The target was the bacterial CRISPR-associated endoribonuclease Cas2: MAEKHWHLITYDVRDPKRLRKVARALEGYGTRIQYSVFRCRLDPRAMEKLHWELNKLMEAEDDLLVIPLCPGCAAKVPTHSSGDQSDWGQPPPTFQIL

The starting nanobody, numbered sequentially along its chain like the target, was: QWQLVESGGGLVQAGGSLRLSCTASGFKGRILYYAWYRQTAGNEREWVAFIVTEYFTEYAKSVKGRFTISRDNAKNTVYLQMNSLKPEDTAVYYCATARYRFKTGEYRAYWGQGTPVTVSS

Predicted structure:
Amino acid sequence: MAEKHWHLITYDVRDPKRLRKVARALEGYGTRIQYSVFRCRLDPRAMEKLHWELNKLMEAEDDLLVIPLCPGCAAKVPTHSSGDQSDWGQPPPTFQIL
Amino acid sequence: QWQLVESGGGLVQAGGSLRLSCTASGFKGRILYYAWYRQTAGNEREWVAFIVTEYFTEYAKSVKGRFTISRDNAKNTVYLQMNSLKPEDTAVYYCATARYRFKTGEYRAYWGQGTPVTVSS
Repeated sequence: MAEKHWHLITYDVRDPKRLRKVARALEGYGTRIQYSVFRCRLDPRAMEKLHWELNKLMEAEDDLLVIPLCPGCAAKVPTHSSGDQSDWGQPPPTFQIL
Repeated sequence: QWQLVESGGGLVQAGGSLRLSCTASGFKGRILYYAWYRQTAGNEREWVAFIVTEYFTEYAKSVKGRFTISRDNAKNTVYLQMNSLKPEDTAVYYCATARYRFKTGEYRAYWGQGTPVTVSS
């Protein structure tokens, strides 16, 4: 599925110059809603491109969290309690690995 | 150097309320999110709620509508308001956060010591 989905992207970039560059890169994908927080509508191709751009800009000390916002995204708590699906009783991490 | 310190646990009758607090200190950089987990003896920790920013929250189905997570970034503190408590809510409650270093792929989870909550029938 190449469908676009909404994501919350939040980051902690330690260097002020690098922080500004990361913010400018994210402006190409979405809208800032708070300090160091963007809302972006991404499909898998846009996610790959964003990862490539951020990999060039960010350093080992920097943190980034990607949270899906749509229904059925990994942050949704499953209601099923079977053994295989009971791992869904634990929320996925609040972030995705790009 | 880092700490997550929970407080506010105790004994309460069913139908009652408690407010848990967790204060973070000694972390480098911003804390991007907080979560609450709980654990009964002999079981794995169960996720309860998380908060990212002041507005993006999610809850486990068993607590939705009864529990509210909030945070105060100026105090580096996350809260869990627990209402309409049931004996099934009896557990040790843990505050948690995590770091994901984008460039290196390193993941770390950070846990508090826990605060016990007992709900009597």

Every structure and effect on binding described here came from computation, not experiment.

The first candidate combined three swaps in the nanobody's CDR3 loop: tyrosine 100 to leucine, arginine 101 to asparagine and lysine 103 to asparagine. On Cas2, the tyrosine had touched Phe95 and Ile97, the arginine had paired with Asp63, and the lysine had hydrogen-bonded to Asn55's backbone. Our calculations indicated that the trio disfavored complex formation. No reliable pose emerged to explain why.

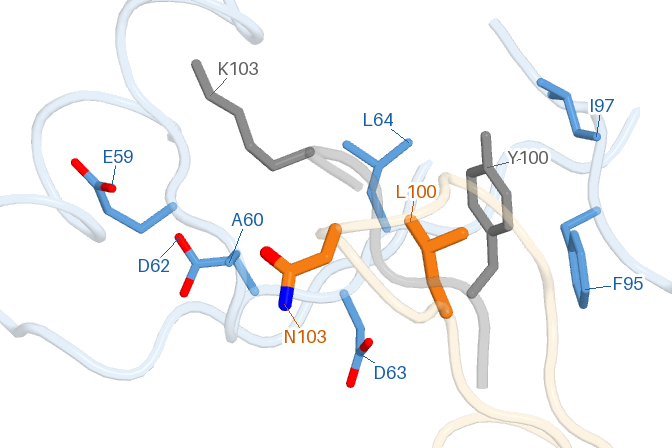
Tyrosine 100 to leucine and lysine 103 to asparagine, overlaid on the earlier pose, with old side chains gray, new ones orange and target residues, including Glu59 and Phe95, blue. These views use one predicted model apiece and draw its polar contacts as dashes; the discussion ignores those that don't recur across predictions.

Next came arginine 30 to histidine and tyrosine 33 to threonine in CDR1, with arginine 99 to tyrosine in CDR3. The originals had contacted Cas2's Tyr11 and Asp12, Leu65 and Thr94, and Asp63, respectively. As far as predicted binding went, the set was detrimental. The pose was uncertain, though removing arginines from acidic partners may have contributed.

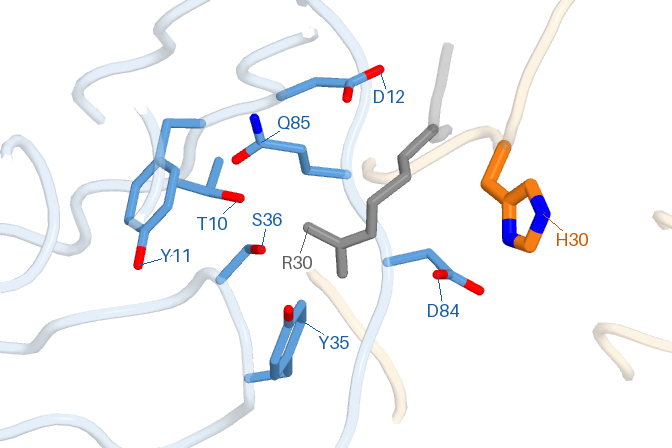
Arginine 30 to histidine, beside target Tyr11 and Asp12.

Another candidate changed tyrosine 33 to leucine, phenylalanine 102 to isoleucine and alanine 109 to methionine. The tyrosine had met Cas2's Leu65 and Thr94. In CDR3, the phenylalanine had nestled among target His51, Leu54, Met58 and Leu64, while the alanine had no lasting partner. Here the swaps raised predicted binding, and this became the parent sequence for further changes. Binder Leu33 still touched target Leu65, Ile102 occupied the same pocket with a backbone hydrogen bond to target Asn55, and Met109 found no steady contact. No single swap could be credited.

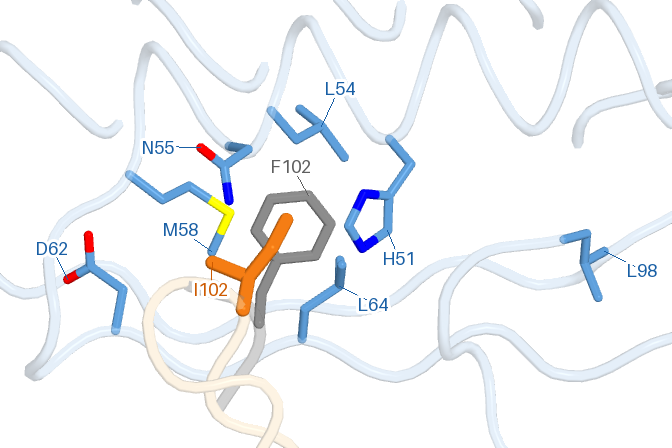
Phenylalanine 102 to isoleucine, among target His51, Leu54, Asn55 and Met58.

Leucine 33 to phenylalanine then enlarged the side chain resting on Cas2's Leu65. In simulations, this variant bound about as favorably as the parent sequence, which was retained. The ring also reached target Phe95, but binder Arg30 lost its hydrogen bond to target Tyr11, perhaps offsetting the gain.

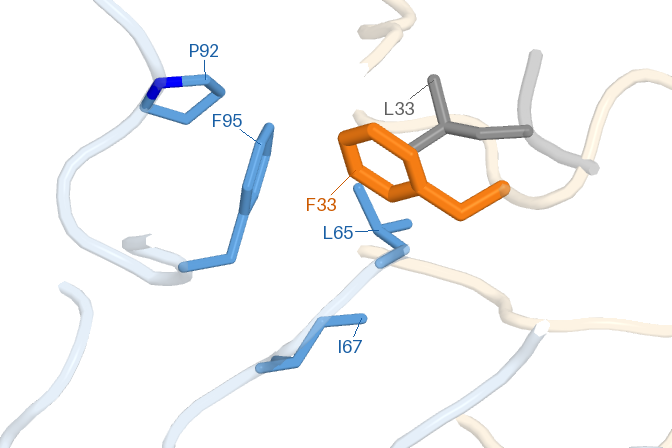
Leucine 33 to phenylalanine, near target Leu65 and Phe95.

Leucine 33 to asparagine came with tyrosine 100 to alanine and arginine 101 to phenylalanine. On Cas2, the old residues had engaged Leu65, His51 and Leu64, and Glu61 and Asp63, respectively. The computed effect was roughly neutral, and the swaps were dropped. The asparagine only grazed the target, the alanine preserved the backbone bond to its Leu64, and the phenylalanine lay against its Glu61 and Asp63. Contacts gained elsewhere as the pose moved may have masked the losses.

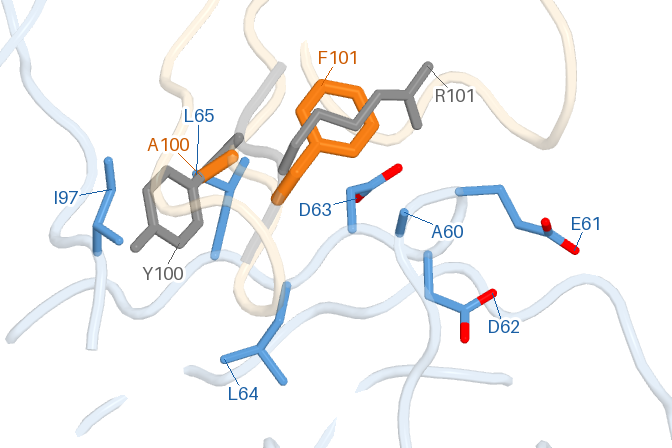
Tyrosine 100 to alanine and arginine 101 to phenylalanine, near target Glu61, Asp63 and Leu64.

In CDR2, tyrosine 55 to serine removed a ring that had leaned on Cas2's Gln34. Our calculations indicated that the swap favored complex formation, and it joined the parent sequence. In an adjusted pose, the serine hydrogen-bonded to that glutamine, suggesting that a small polar partner suited the amide better.

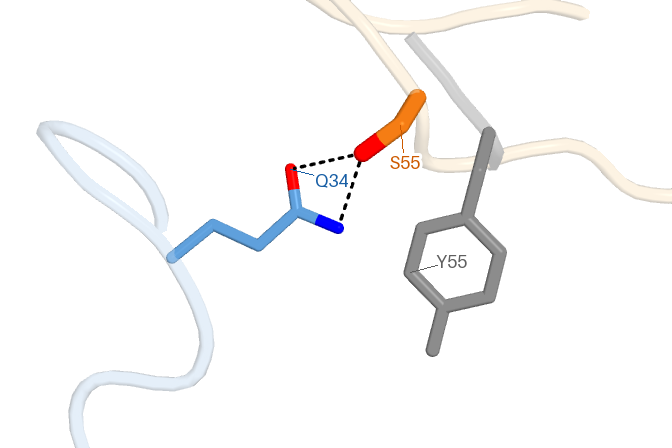
Tyrosine 55 to serine, beside target Gln34.

Tyrosine 100 to leucine was then tried alone. The tyrosine had hydrogen-bonded to Cas2's His51, paired backbones with its Leu64 and pressed against its Trp88. For predicted binding, the swap was strongly detrimental. The leucine touched target Ile97 and Leu98 instead, apparently a poor substitute for that network.

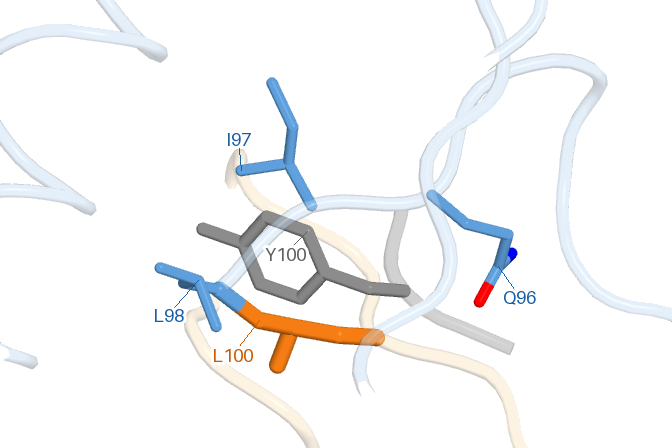
Tyrosine 100 to leucine, with the old binder overlaid on the new pose, near target Ile97 and Leu98.

Leucine 32 to isoleucine altered a CDR1 residue spanning Cas2's Thr10 and Tyr11 on one strand and Asp63 through Leu65 on another. Here the swap lowered modelled binding. Isoleucine reached only target Thr10 through Asp12, so branching nearer the backbone probably kept it from bridging the strands.

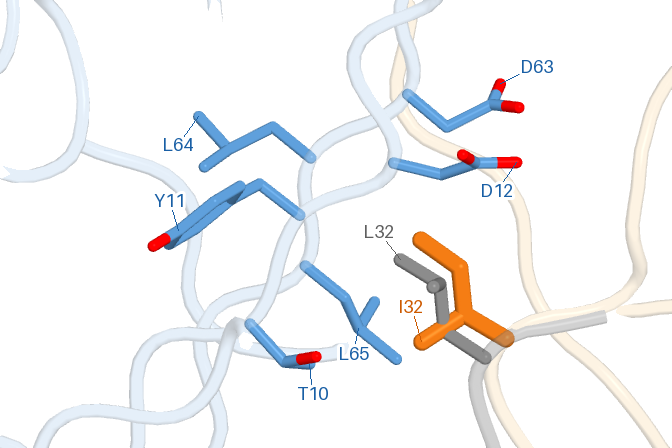
Leucine 32 to isoleucine, among target Thr10, Tyr11 and Leu65.

Threonine 53 to glycine removed a CDR2 side chain that had hydrogen-bonded to Cas2's Gln34 and touched its Val37. In simulations, this variant bound far more favorably than the parent sequence and replaced it. Glycine itself made little contact, but neighboring binder Val52 gained a backbone bond to target Gln34 and packing against target Val37 and Ile67. The extra room or flexibility likely let the loop settle closer.

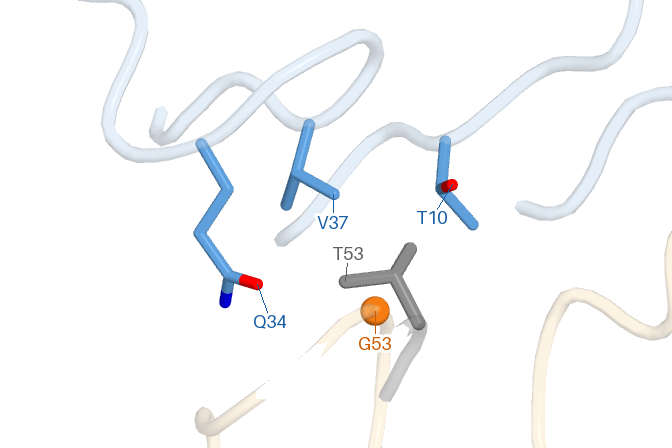
Threonine 53 to glycine, near target Gln34 and Val37.

Valine 52 to leucine lengthened that neighbor, which had sat among Cas2's Leu8, Thr10, Val37 and Ile67. The predicted effect was unfavorable. Leucine lost both target Val37 and the backbone bond to target Gln34, suggesting a site closely fitted to valine.

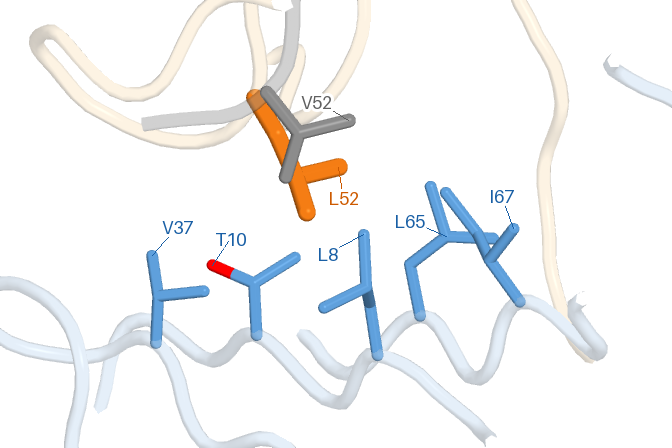
Valine 52 to leucine, among target Leu8, Thr10, Val37 and Ile67.

The next candidate combined phenylalanine 56 to leucine in CDR2 with tyrosine 100 to histidine and tyrosine 107 to asparagine in CDR3. On Cas2, the first ring had covered Leu8, Ile33 and Leu69, the second His51, Leu64 and Trp88, and the third Pro92. Our calculations indicated that the combination strongly disfavored complex formation. These positions let go of target Leu69, His51, Trp88 and Pro92, and both CDR3 replacements touched target Ile97. Lost aromatic packing was a plausible cause, though the blame could not be divided.

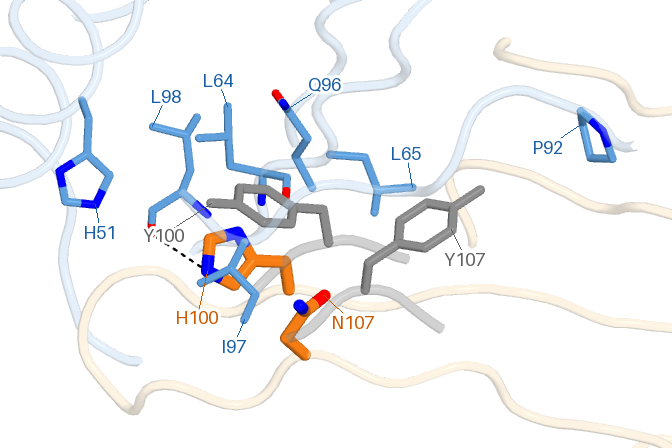
Tyrosine 100 to histidine and tyrosine 107 to asparagine, near target His51, Pro92 and Ile97.

Glycine 29 to arginine added a side chain where CDR1 had only brushed Cas2's Asp12 and Arg14. As far as predicted binding went, the swap was neutral, and it was not kept. The arginine formed a salt bridge with target Asp63, perhaps cancelled by repulsion from target Arg14 and contacts lost by binder Arg30 and Leu32.

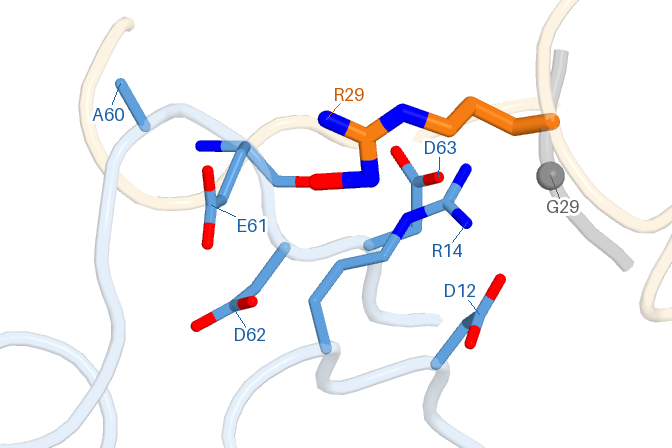
Glycine 29 to arginine, near target Arg14, Glu61 and Asp63.

Alanine 98 to phenylalanine enlarged a CDR3 residue that had scarcely reached Cas2's Leu65. Here the swap lowered computed binding. The ring met target Leu65, Pro93 and Phe95, but CDR2 lost contacts with target Gln34, Ile67 and Leu69, as though the bulk had levered that loop out of place.

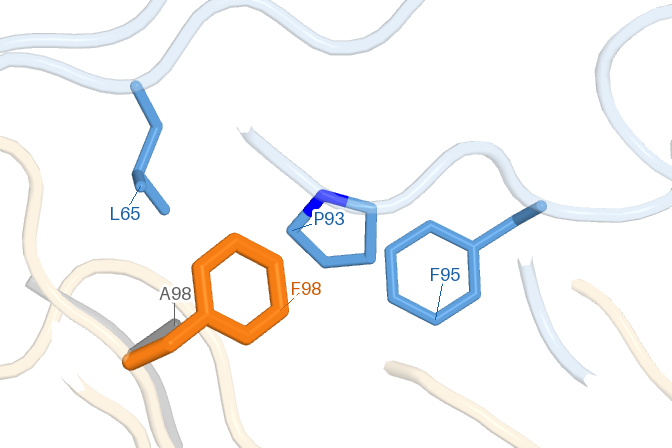
Alanine 98 to phenylalanine, near target Leu65, Pro93 and Phe95.

Lysine 28 to threonine changed a CDR1 residue at the fringe of Cas2's Arg14 and Asp63. In simulations, the variant bound about as well as the parent sequence, which stayed. Threonine was equally peripheral, so there was probably little to gain or lose.

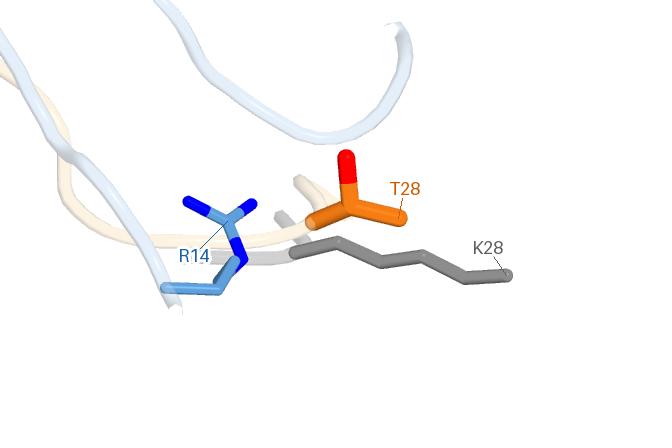
Lysine 28 to threonine, beside target Arg14.

Lysine 103 to arginine replaced a residue that had hydrogen-bonded to Cas2's backbone at Asn55 and Met58 and lain along its Glu59 and Ala60. The modelled effect was unfavorable. Arginine made only glancing contact, and binder Ile102 lost its bond to target Asn55. Lysine's compact tip seemingly mattered more than charge alone.

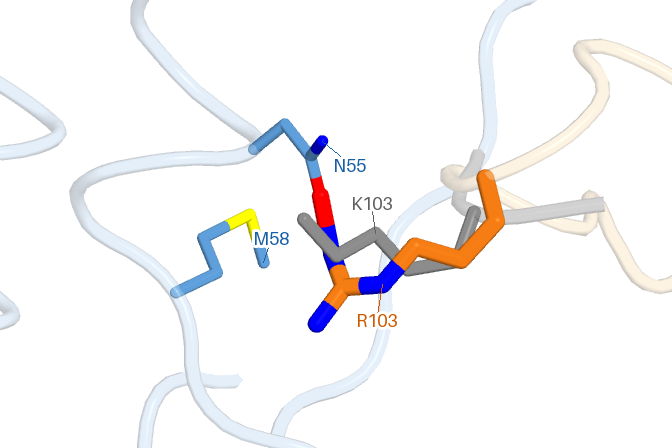
Lysine 103 to arginine, with the old binder overlaid on the new pose, near target Asn55 and Met58.

Tyrosine 100 to leucine returned, now in the parent sequence carrying Gly53, where the tyrosine still engaged Cas2's His51, Leu64 and Trp88. Our calculations indicated that the swap strongly disfavored complex formation. Leucine held on to target Leu64, backbone bond included, but missed the other partners, pointing to the value of the ring and its hydroxyl in this setting.

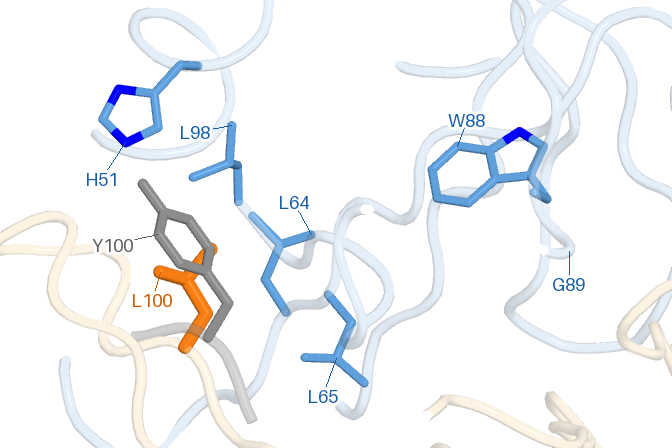
Tyrosine 100 to leucine, among target His51, Leu64 and Trp88.

Alanine 98 to valine revisited the faint contact with Cas2's Leu65. For predicted binding, the swap was neutral, and alanine stayed. Valine rested against that leucine while binder Tyr100 lost its backbone bond to target Leu64, possibly an even trade.

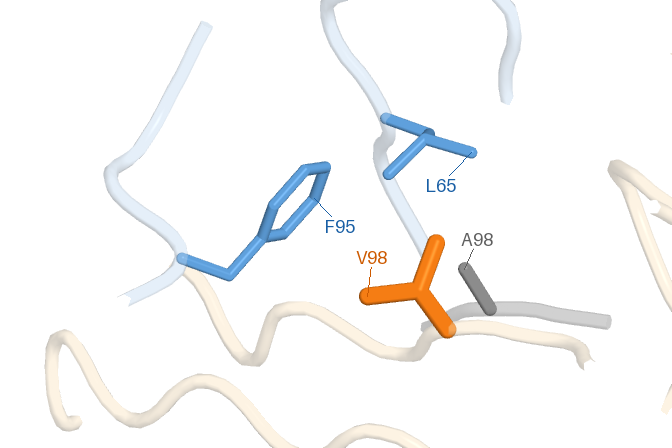
Alanine 98 to valine, near target Leu65 and Phe95.

Glutamate 54 to leucine changed a CDR2 residue whose backbone had bonded to Cas2's Gln34. Here the swap kept predicted binding steady and was not adopted. The bond survived, presumably because it did not depend on the side chain.

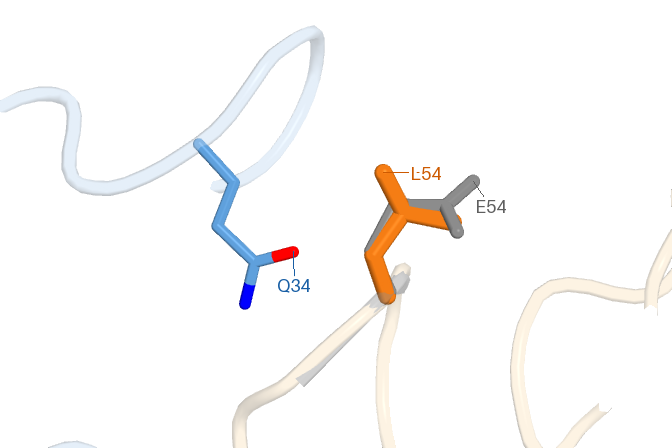
Glutamate 54 to leucine, with the old binder overlaid on the new pose, beside target Gln34.

Arginine 30 to lysine came with leucine 33 to phenylalanine and valine 52 to isoleucine. On Cas2, the arginine had bonded to Tyr11 and Asp12, the leucine had touched Leu65 and Ile67, and the valine had held Gln34 and the patch around Val37. In simulations, this variant bound far less favorably than the parent sequence. Lysine touched target Asp12 without the salt bridge or hydrogen bonds, phenylalanine added target Phe95, and isoleucine kept its packing but lost target Gln34. The missing polar bonds likely mattered, since the phenylalanine alone had been neutral in an earlier parent.

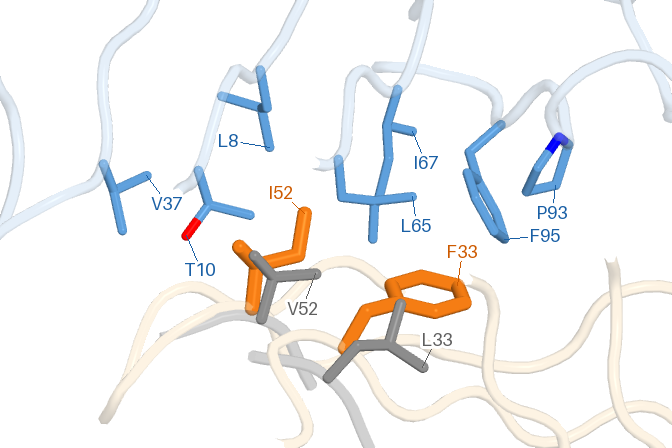
Valine 52 to isoleucine and leucine 33 to phenylalanine, near target Val37, Leu65 and Ile67.

The best design was therefore the candidate that introduced Gly53, which also carried Leu33, Ser55, Ile102 and Met109. It had a confidently modelled interface and was predicted to bind far better than the start: QWQLVESGGGLVQAGGSLRLSCTASGFKGRILLYAWYRQTAGNEREWVAFIVGESFTEYAKSVKGRFTISRDNAKNTVYLQMNSLKPEDTAVYYCATARYRIKTGEYRMYWGQGTPVTVSS

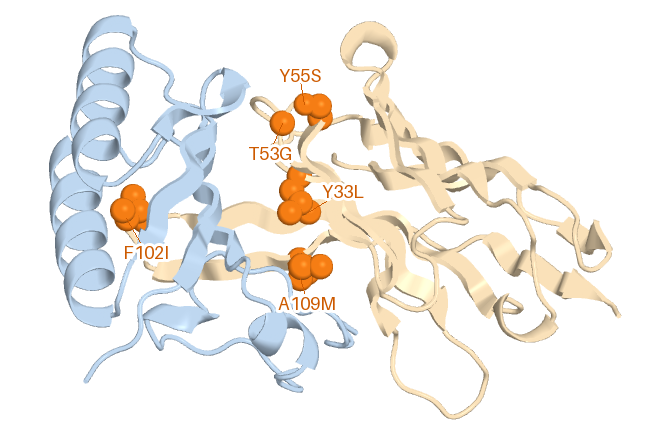
The whole final complex, with Cas2 pale blue, the nanobody pale orange and side chains that differ from the start as orange spheres.

Overall, the predictions favored closely fitted hydrophobic side chains against Cas2's strands: binder Leu32 bridging target Tyr11 and Leu65, binder Val52 beside target Val37 and Ile67, and probably binder Phe56 over target Ile33 and Leu69. Near target Gln34, they favored small residues at binder positions 53 and 55, with CDR2's backbone supplying the hydrogen bonds.

In CDR3, the preferred arrangement placed Tyr100 against target His51 and Trp88, a hydrophobic residue at 102 beside target Leu54 and Met58, and Lys103 on the nearby target backbone. Binder Arg30 and Arg99 paired with target Asp12 and Asp63, though neither was tested alone.

The swaps to avoid, by these predictions, were leucine at binder position 100, a bulky ring at 98, and seemingly conservative replacements at 32, 52 and 103. Positions 28, 29 and 54 tolerated what was tried, and new contacts brought no predicted benefit when they merely displaced established ones.